# Designing a nanobody against an anti-sigma factor antagonist

The target was an anti-sigma factor antagonist from Actinomycetes: MSPLQITVRNAASGPVLGIIGELDHTTAPQLRDLLATLTLQPGQRLVLDLGRMQFCDSSGITALIVARNHALAAQADITLAAVPAHTLRVLHIVGLDQVFRLNPDSQAATQP

The starting nanobody, numbered sequentially along its chain: EVQLVESGGGLVQAGGSLRLSCVASGISSFKGINAWYRQPPGNERDWVATILGGDTFYADSVKGRFTVSRDNAKNTLYLQMNSLEPEDTATYYCWDDDNEIWGQGTLVTVSS

Backbone model:
Amino acid sequence: MSPLQITVRNAASGPVLGIIGELDHTTAPQLRDLLATLTLQPGQRLVLDLGRMQFCDSSGITALIVARNHALAAQADITLAAVPAHTLRVLHIVGLDQVFRLNPDSQAATQP
Amino acid sequence: EVQLVESGGGLVQAGGSLRLSCVASGISSFKGINAWYRQPPGNERDWVATILGGDTFYADSVKGRFTVSRDNAKNTLYLQMNSLEPEDTATYYCWDDDNEIWGQGTLVTVSS
Repeated sequence: MSPLQITVRNAASGPVLGIIGELDHTTAPQLRDLLATLTLQPGQRLVLDLGRMQFCDSSGITALIVARNHALAAQADITLAAVPAHTLRVLHIVGLDQVFRLNPDSQAATQP
Repeated sequence: EVQLVESGGGLVQAGGSLRLSCVASGISSFKGINAWYRQPPGNERDWVATILGGDTFYADSVKGRFTVSRDNAKNTLYLQMNSLEPEDTATYYCWDDDNEIWGQGTLVTVSS
């Protein structure tokens, strides 16, 4: 079994990707490959639900940036939902908490 | 043992330019997330810029004036600072996320 599982669902605002397990150098290509197949429309929001993400290192954060670049290239928005405390601390230390839209609640992140 | 050493700070007149360097000694890790912070006299450390892969991010106060870059072959992170203002006066620190270390800082003083 892969240590990373990515679920996909469609909300009214746009696609929601659930990141489950470990996001690191070994697993990050799964997210990047999924993003390459994902169609976003202008004005939509890509939500990354990190509530079940158990591990994320700098390679994992790189993959989150790739997701952001994908959304921005499509003129869509991105939100990171339910970011685990350890990951949030890293985002803060490197200033990326000022770059990402963050929402503590995954359901609220899908609302306009 | 990894250490970060910043250099290139000094006294410069408003409107001038400086290039800061941050050299990693020991095992290089300038492949992940790297950032510049600054601490104005008597204030808290403020985020300035982050580089991750091919992407760069900047605080609003420095966008268009500062450029972060790195040269992995030289294990060096750079901050090019143009159109300097007195408000840019601070001790500048580099951060390496892979090793979770700060440099010792380099002082930049911008006189009017």

All structures and outcomes here were computationally predicted, and none was measured.

## Around target Val94 and Ile65

The first variant put serine in place of the binder's Ile33 and leucine in place of Ala35, both in CDR1. Ile33 had rested against target Ser58, Ile61 and Val94, while Ala35 only grazed Val94. For this pair, predicted binding was far lower than for the parent, the best design so far. The nanobody could no longer be placed reliably on the target. Lost hydrophobic contact, crowding by leucine, or both may have been responsible.

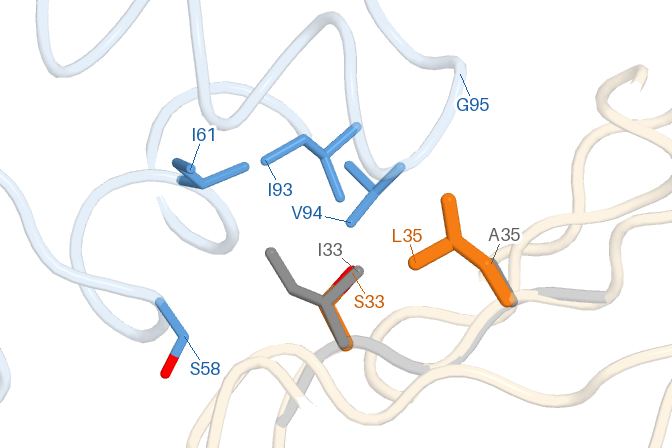
Ser33 and Leu35 laid onto the parent's pose near target Ser58, Ile61 and Val94, with old side chains gray, new ones orange and target residues blue. Here and below, any dashes link polar atoms that lie close in one sampled model; some don't hold up in repeat predictions, and the text doesn't count them.

Next came tyrosine in place of Thr50 in CDR2 and asparagine in place of Asp97 in CDR3. Thr50 had hydrogen-bonded to the backbone of target Val94, and Asp97 lay against the same residue. The mutant's predicted binding was greatly diminished, and its position uncertain. Tyrosine's hydroxyl reaches much farther than threonine's, so it may have been unable to make that bond, though neither mutation was tested alone.

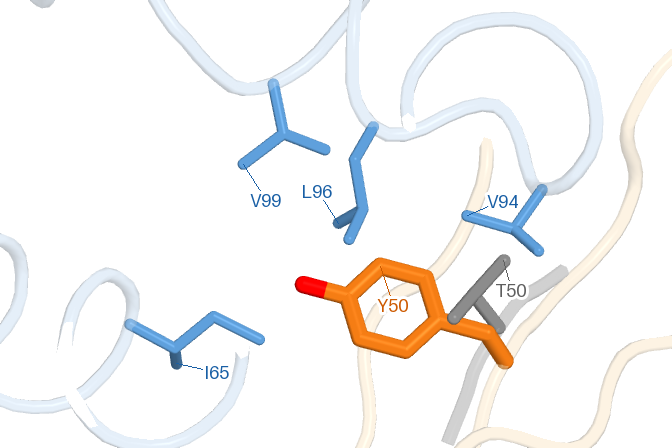
Tyrosine in place of Thr50, with target Ile65, Val94, Leu96 and Val99.

Another variant had isoleucine in place of Asp55 and tryptophan in place of Phe57, both in CDR2. Asp55 had touched target Ile65 and hydrogen-bonded to Asn69, and Phe57 covered Ile65, Leu96 and Val99. Once these were introduced, the modelled interaction stayed about the same, and the parent was kept. Trp57 retained phenylalanine's contacts and reached Val94, bonding to its backbone. Ile55 touched only Ile65, however, and binder Ile33 and Leu52 lost touch with target Ile61 and Ile65, respectively. Gains and losses may have cancelled.

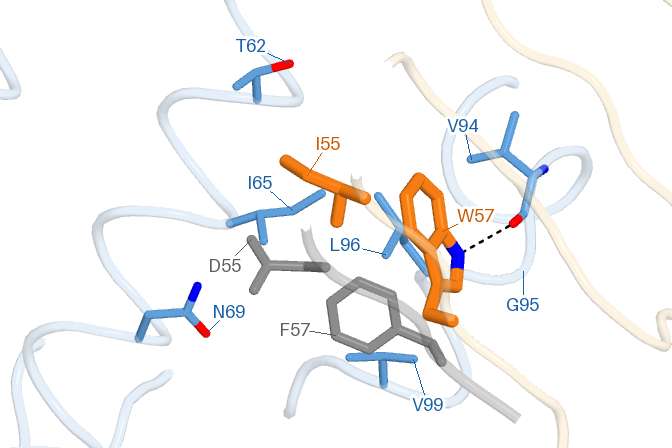
Trp57 and Ile55, with target Ile65, Asn69, Val94, Leu96 and Val99.

Tryptophan in place of Ala35 was paired with valine in place of Asp97, changing two neighbors of target Val94. This binder was predicted to be a far weaker hit than the parent, with no dependable placement. As with leucine earlier, a larger side chain at 35 may not have fitted, but valine could also have contributed.

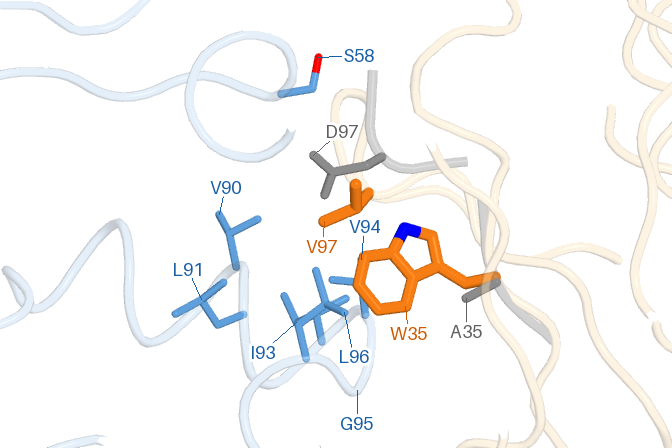
Trp35 and Val97 laid onto the parent's pose, near target Val90, Ile93 and Val94.

Leucine in place of Ile33 came with tyrosine in place of Phe57, each original having touched three target residues. In the prediction, this variant underperformed the parent. Leu33 kept only Val94, and Tyr57 kept Leu96 and Val99 but lost Ile65. Binder Ala35 and Trp102 settled against target Val94 and Ile93, respectively, but this apparently did not make up for the lost contacts.

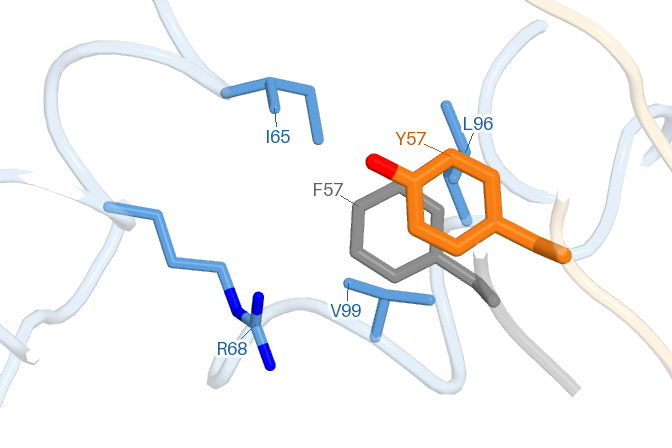
Tyrosine in place of Phe57, with target Ile65, Arg68, Leu96 and Val99.

## CDR1 and CDR2 near target Ser58 and Thr62

Alanine in place of Gly53 added a methyl group at a CDR2 position with no steady target contact. As far as predicted binding went, it was neutral and was not kept. Ala53 merely brushed target Thr62, probably too lightly to matter.

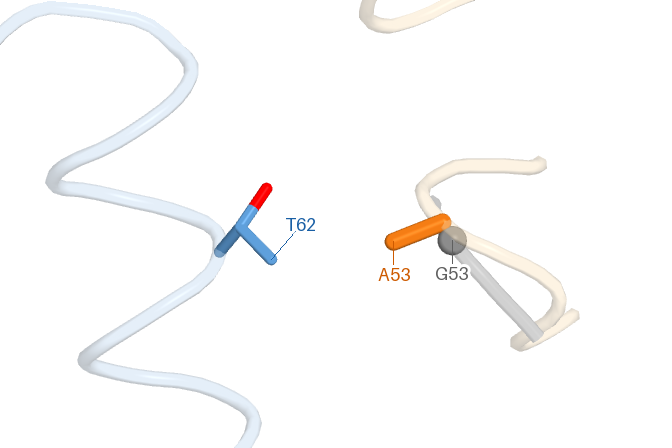
Alanine in place of Gly53, beside target Thr62.

The next variant had histidine in place of Gly32, which had skimmed target Ser58, and isoleucine in place of Thr50, the partner of Val94's backbone. For these mutations, computed binding was far lower, and no trustworthy complex emerged. Isoleucine is branched like threonine but has no hydroxyl. Both replacements of Thr50 thus pointed toward its hydrogen bond, although histidine might also have disturbed CDR1.

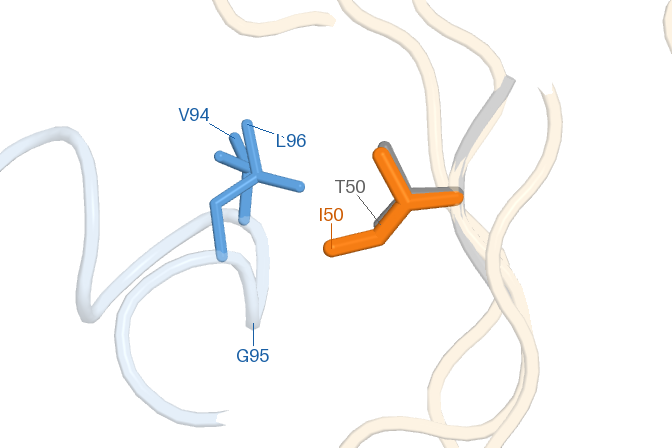
Isoleucine in place of Thr50, laid onto the parent's pose near target Val94, Gly95 and Leu96.

Serine in place of Ile33 was then tried alone, shortening the side chain that met target Ser58, Ile61 and Val94. The mutant's predicted binding was sharply diminished, and its placement was again unreliable. Serine was therefore enough to account for the first variant's result, leaving Leu35's effect unknown. A small polar residue probably could not cover this largely hydrophobic spot.

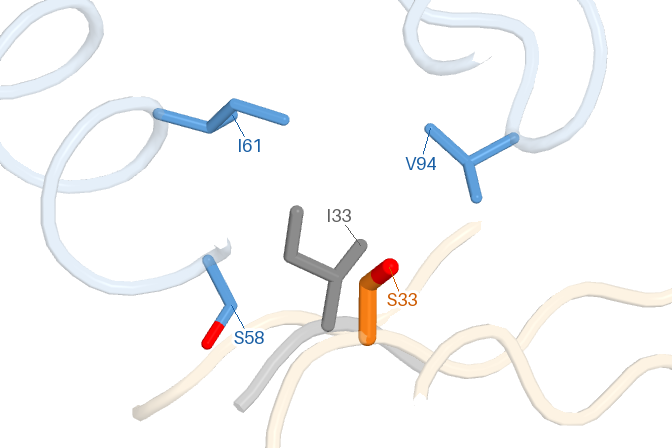
Serine in place of Ile33, with target Ser58, Ile61 and Val94.

Valine in place of Leu52 trimmed a CDR2 residue that had leaned on target Ile61, Thr62 and Ile65. Once it was introduced, the predicted interaction strengthened, and this variant became the parent. Val52 kept only Ile65, so the contacts did not explain the gain. Perhaps a shorter side chain let the loop sit more comfortably.

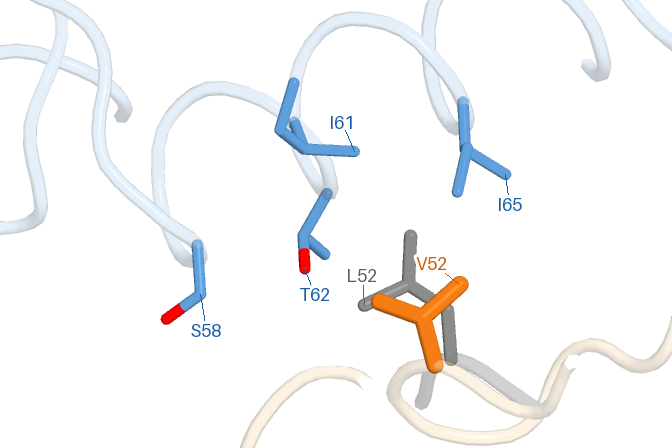
Valine in place of Leu52, with target Ile61, Thr62 and Ile65.

## The helical face from target Thr62 to Asn69

On the Val52 parent, alanine in place of Gly32 accompanied leucine in place of Asp55. Gly32 had grazed target Ser58, while Asp55 touched Ile65 and bonded to Asn69. This binder was a weaker predicted hit than the parent. Ala32 still only grazed Ser58, and Leu55 gave up the hydrogen bond without reaching beyond Ile65. That trade may have been the cost, though alanine could also have constrained CDR1.

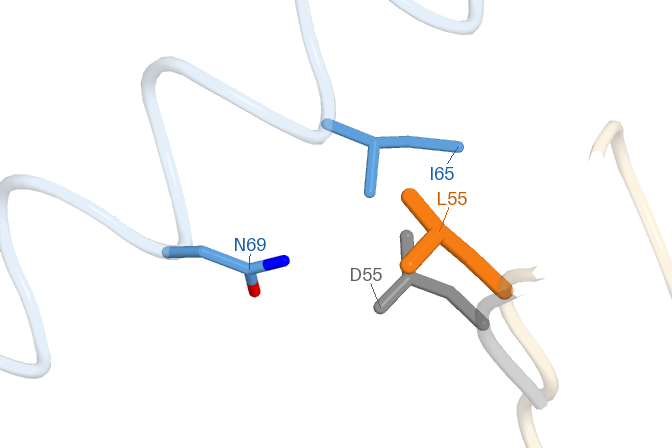
Leucine in place of Asp55, with target Ile65 and Asn69.

Threonine in place of Ser28, a CDR1 residue without steady target contact, was combined with tyrosine in place of Asp55, again removing the partner of target Asn69. The variant's modelled binding outperformed the parent's, and both mutations were carried forward. Tyr55 spread across target Thr62, Ile65 and Val66, while Thr28 made no lasting contact. The ring plausibly buried enough nonpolar surface to outweigh the lost bond, although the two mutations were not separated.

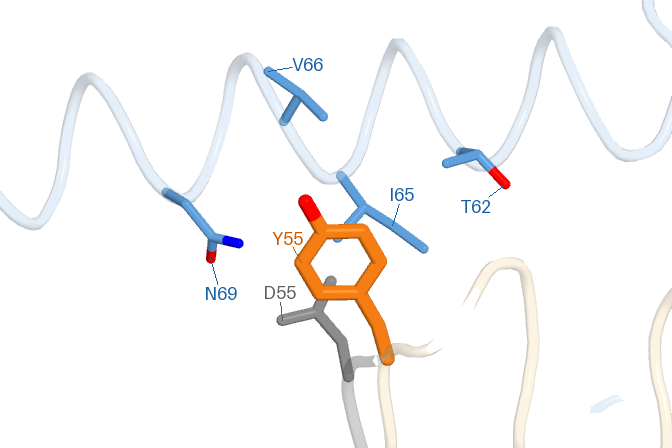
Tyrosine in place of Asp55, with target Thr62, Ile65, Val66 and Asn69.

Glutamate in place of Tyr55 then removed that ring from target Thr62, Ile65 and Val66. For predicted binding, this was detrimental. Glu55 touched only Ile65. As a lone mutation, it supported the idea that this patch suited a broad aromatic group better than a flexible, charged one.

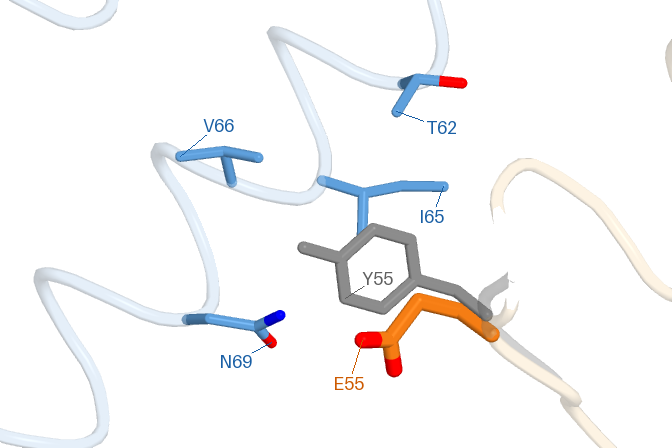
Glutamate in place of Tyr55, with target Thr62, Ile65, Val66 and Asn69.

Leucine in place of Gly53, now just within reach of target Thr62, came with asparagine in place of the helix-covering Tyr55. For this pair, predicted binding was lower. Leu53 met Thr62 and Asn55 bonded to Asn69. Elsewhere, binder Val52 pressed closer to Thr62 and Ile65, Asp98 bonded to target Ser58, and Thr50 lost contact with target Leu96. The additions apparently could not replace the ring, though leucine may have carried its own cost.

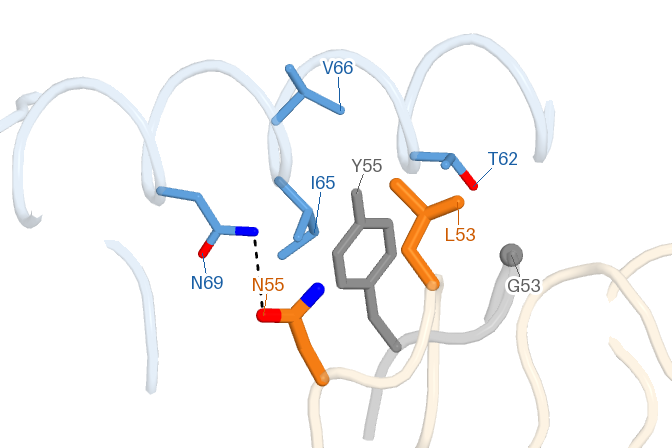
Asn55 and Leu53, with target Thr62, Ile65, Val66 and Asn69.

Alanine in place of Gly53, at the fringe of target Thr62, was tried again on this parent. The mutant's predicted binding was preserved, and glycine stayed. Ala53 now made firmer contact with Thr62, but one methyl group seemingly added little.

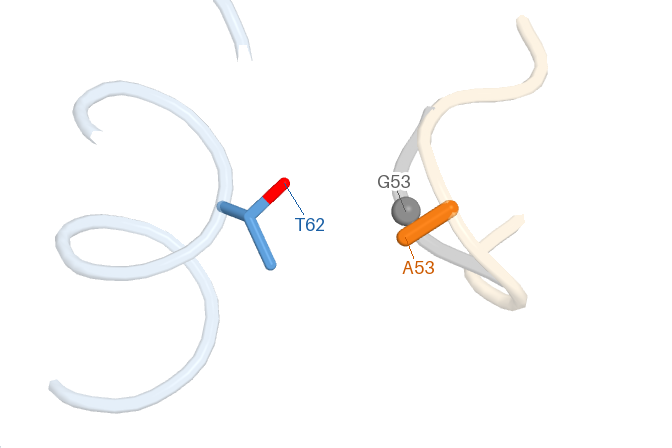
Alanine in place of Gly53 on the Tyr55 parent, beside target Thr62.

## Positions across the three CDRs

Aspartate in place of Ser29 changed a CDR1 residue that had no steady target contact. Once it was introduced, the computed interaction remained much the same, and the parent stood. Asp29 also stayed clear of the target, so its charge presumably faced solvent.

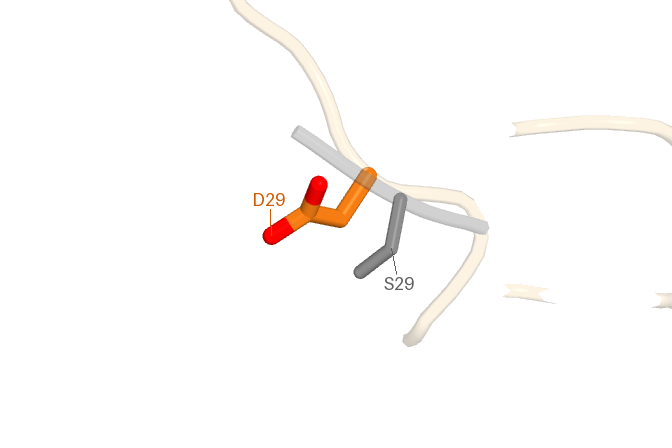
Aspartate in place of Ser29, with no target residue close enough to draw.

Histidine in place of Asn34 in CDR1 was paired with asparagine in place of Asp97. Asn34 had made no lasting target contact, and Asp97 lay against target Val94. This binder was a stronger predicted hit and became the parent. His34 stayed off the target, Asn97 still touched Val94, and Thr50 lost its contact with target Leu96, so the contacts offered no clear explanation. A neutral amide may sit more easily than a charge beside valine, or histidine may have helped indirectly. Asn97 had also been in the Tyr50 variant, which cast more suspicion on tyrosine for that earlier drop.

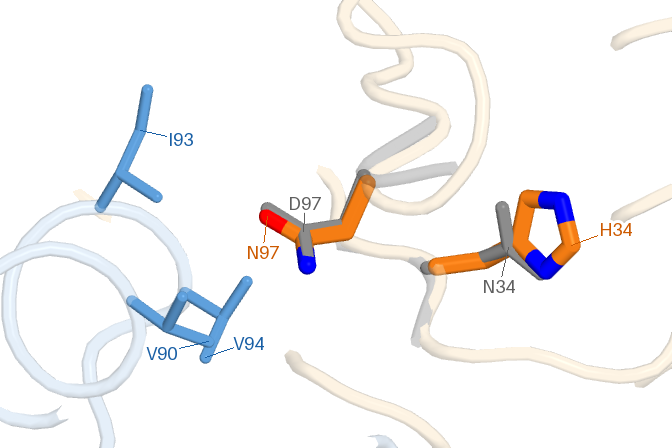
Asn97 and His34, with target Val90, Ile93 and Val94.

Isoleucine in place of Val52 came with aspartate in place of Tyr55. Val52 by now only skimmed target Ser58, Thr62, Ile65 and Leu96, while Tyr55 covered Thr62, Ile65 and Val66. The variant's predicted binding fell short of the parent's. Ile52 met Ile61, Thr62 and Ile65, and Asp55 touched Ile65 and bonded to Asn69. Binder Ile33 regained target Ile61, while Trp102 lost target Ile93. Both mutations restored features of the starting design, so either the extra bulk or the missing ring could have been responsible.

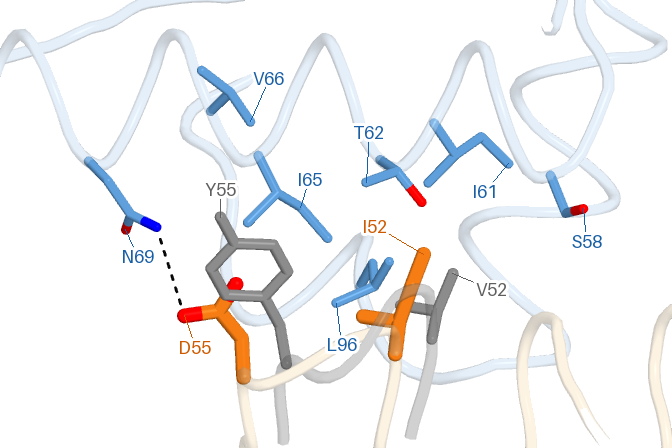
Ile52 and Asp55, with target Ile61, Thr62, Ile65, Val66 and Asn69.

## What this target wants from a binder

The best design carried Thr28, His34, Val52, Tyr55 and Asn97. It was predicted to bind far better than the starting nanobody, with a confidently modelled interface.

Its sequence was: EVQLVESGGGLVQAGGSLRLSCVASGITSFKGIHAWYRQPPGNERDWVATIVGGYTFYADSVKGRFTVSRDNAKNTLYLQMNSLEPEDTATYYCWDNDNEIWGQGTLVTVSS

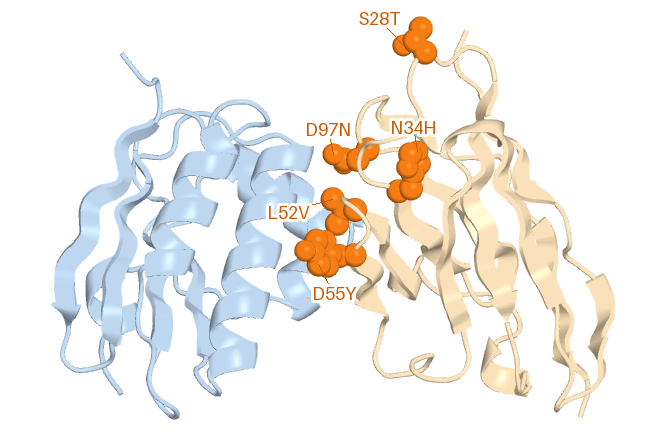
The final complex, with the target pale blue, the binder pale orange and side chains that differ from the start as orange spheres.

The predictions favored a largely hydrophobic surface with hydrogen bonds to the target's backbone. Binder Tyr37, Trp95 and Trp102 surrounded target Ile93, with Tyr37 bonding to its backbone. Trp47 and Thr50 bonded to the backbone of target Val94, while Ile33 and Asn97 lay against that residue. Those aromatic residues were never mutated, so their importance was inferred from contacts alone.

Along the neighboring helical face, the predictions favored tyrosine at 55 over target Thr62, Ile65 and Val66, compact valine at 52, and a nonpolar ring at 57 against target Ile65, Leu96 and Val99. They also favored keeping isoleucine at 33 and, on evidence from paired mutations, threonine at 50, a small residue at 35 and perhaps neutral asparagine at 97. The clearest thing to avoid was serine at 33, followed by trading Tyr55 for an acidic or small polar residue, even one able to bond to target Asn69.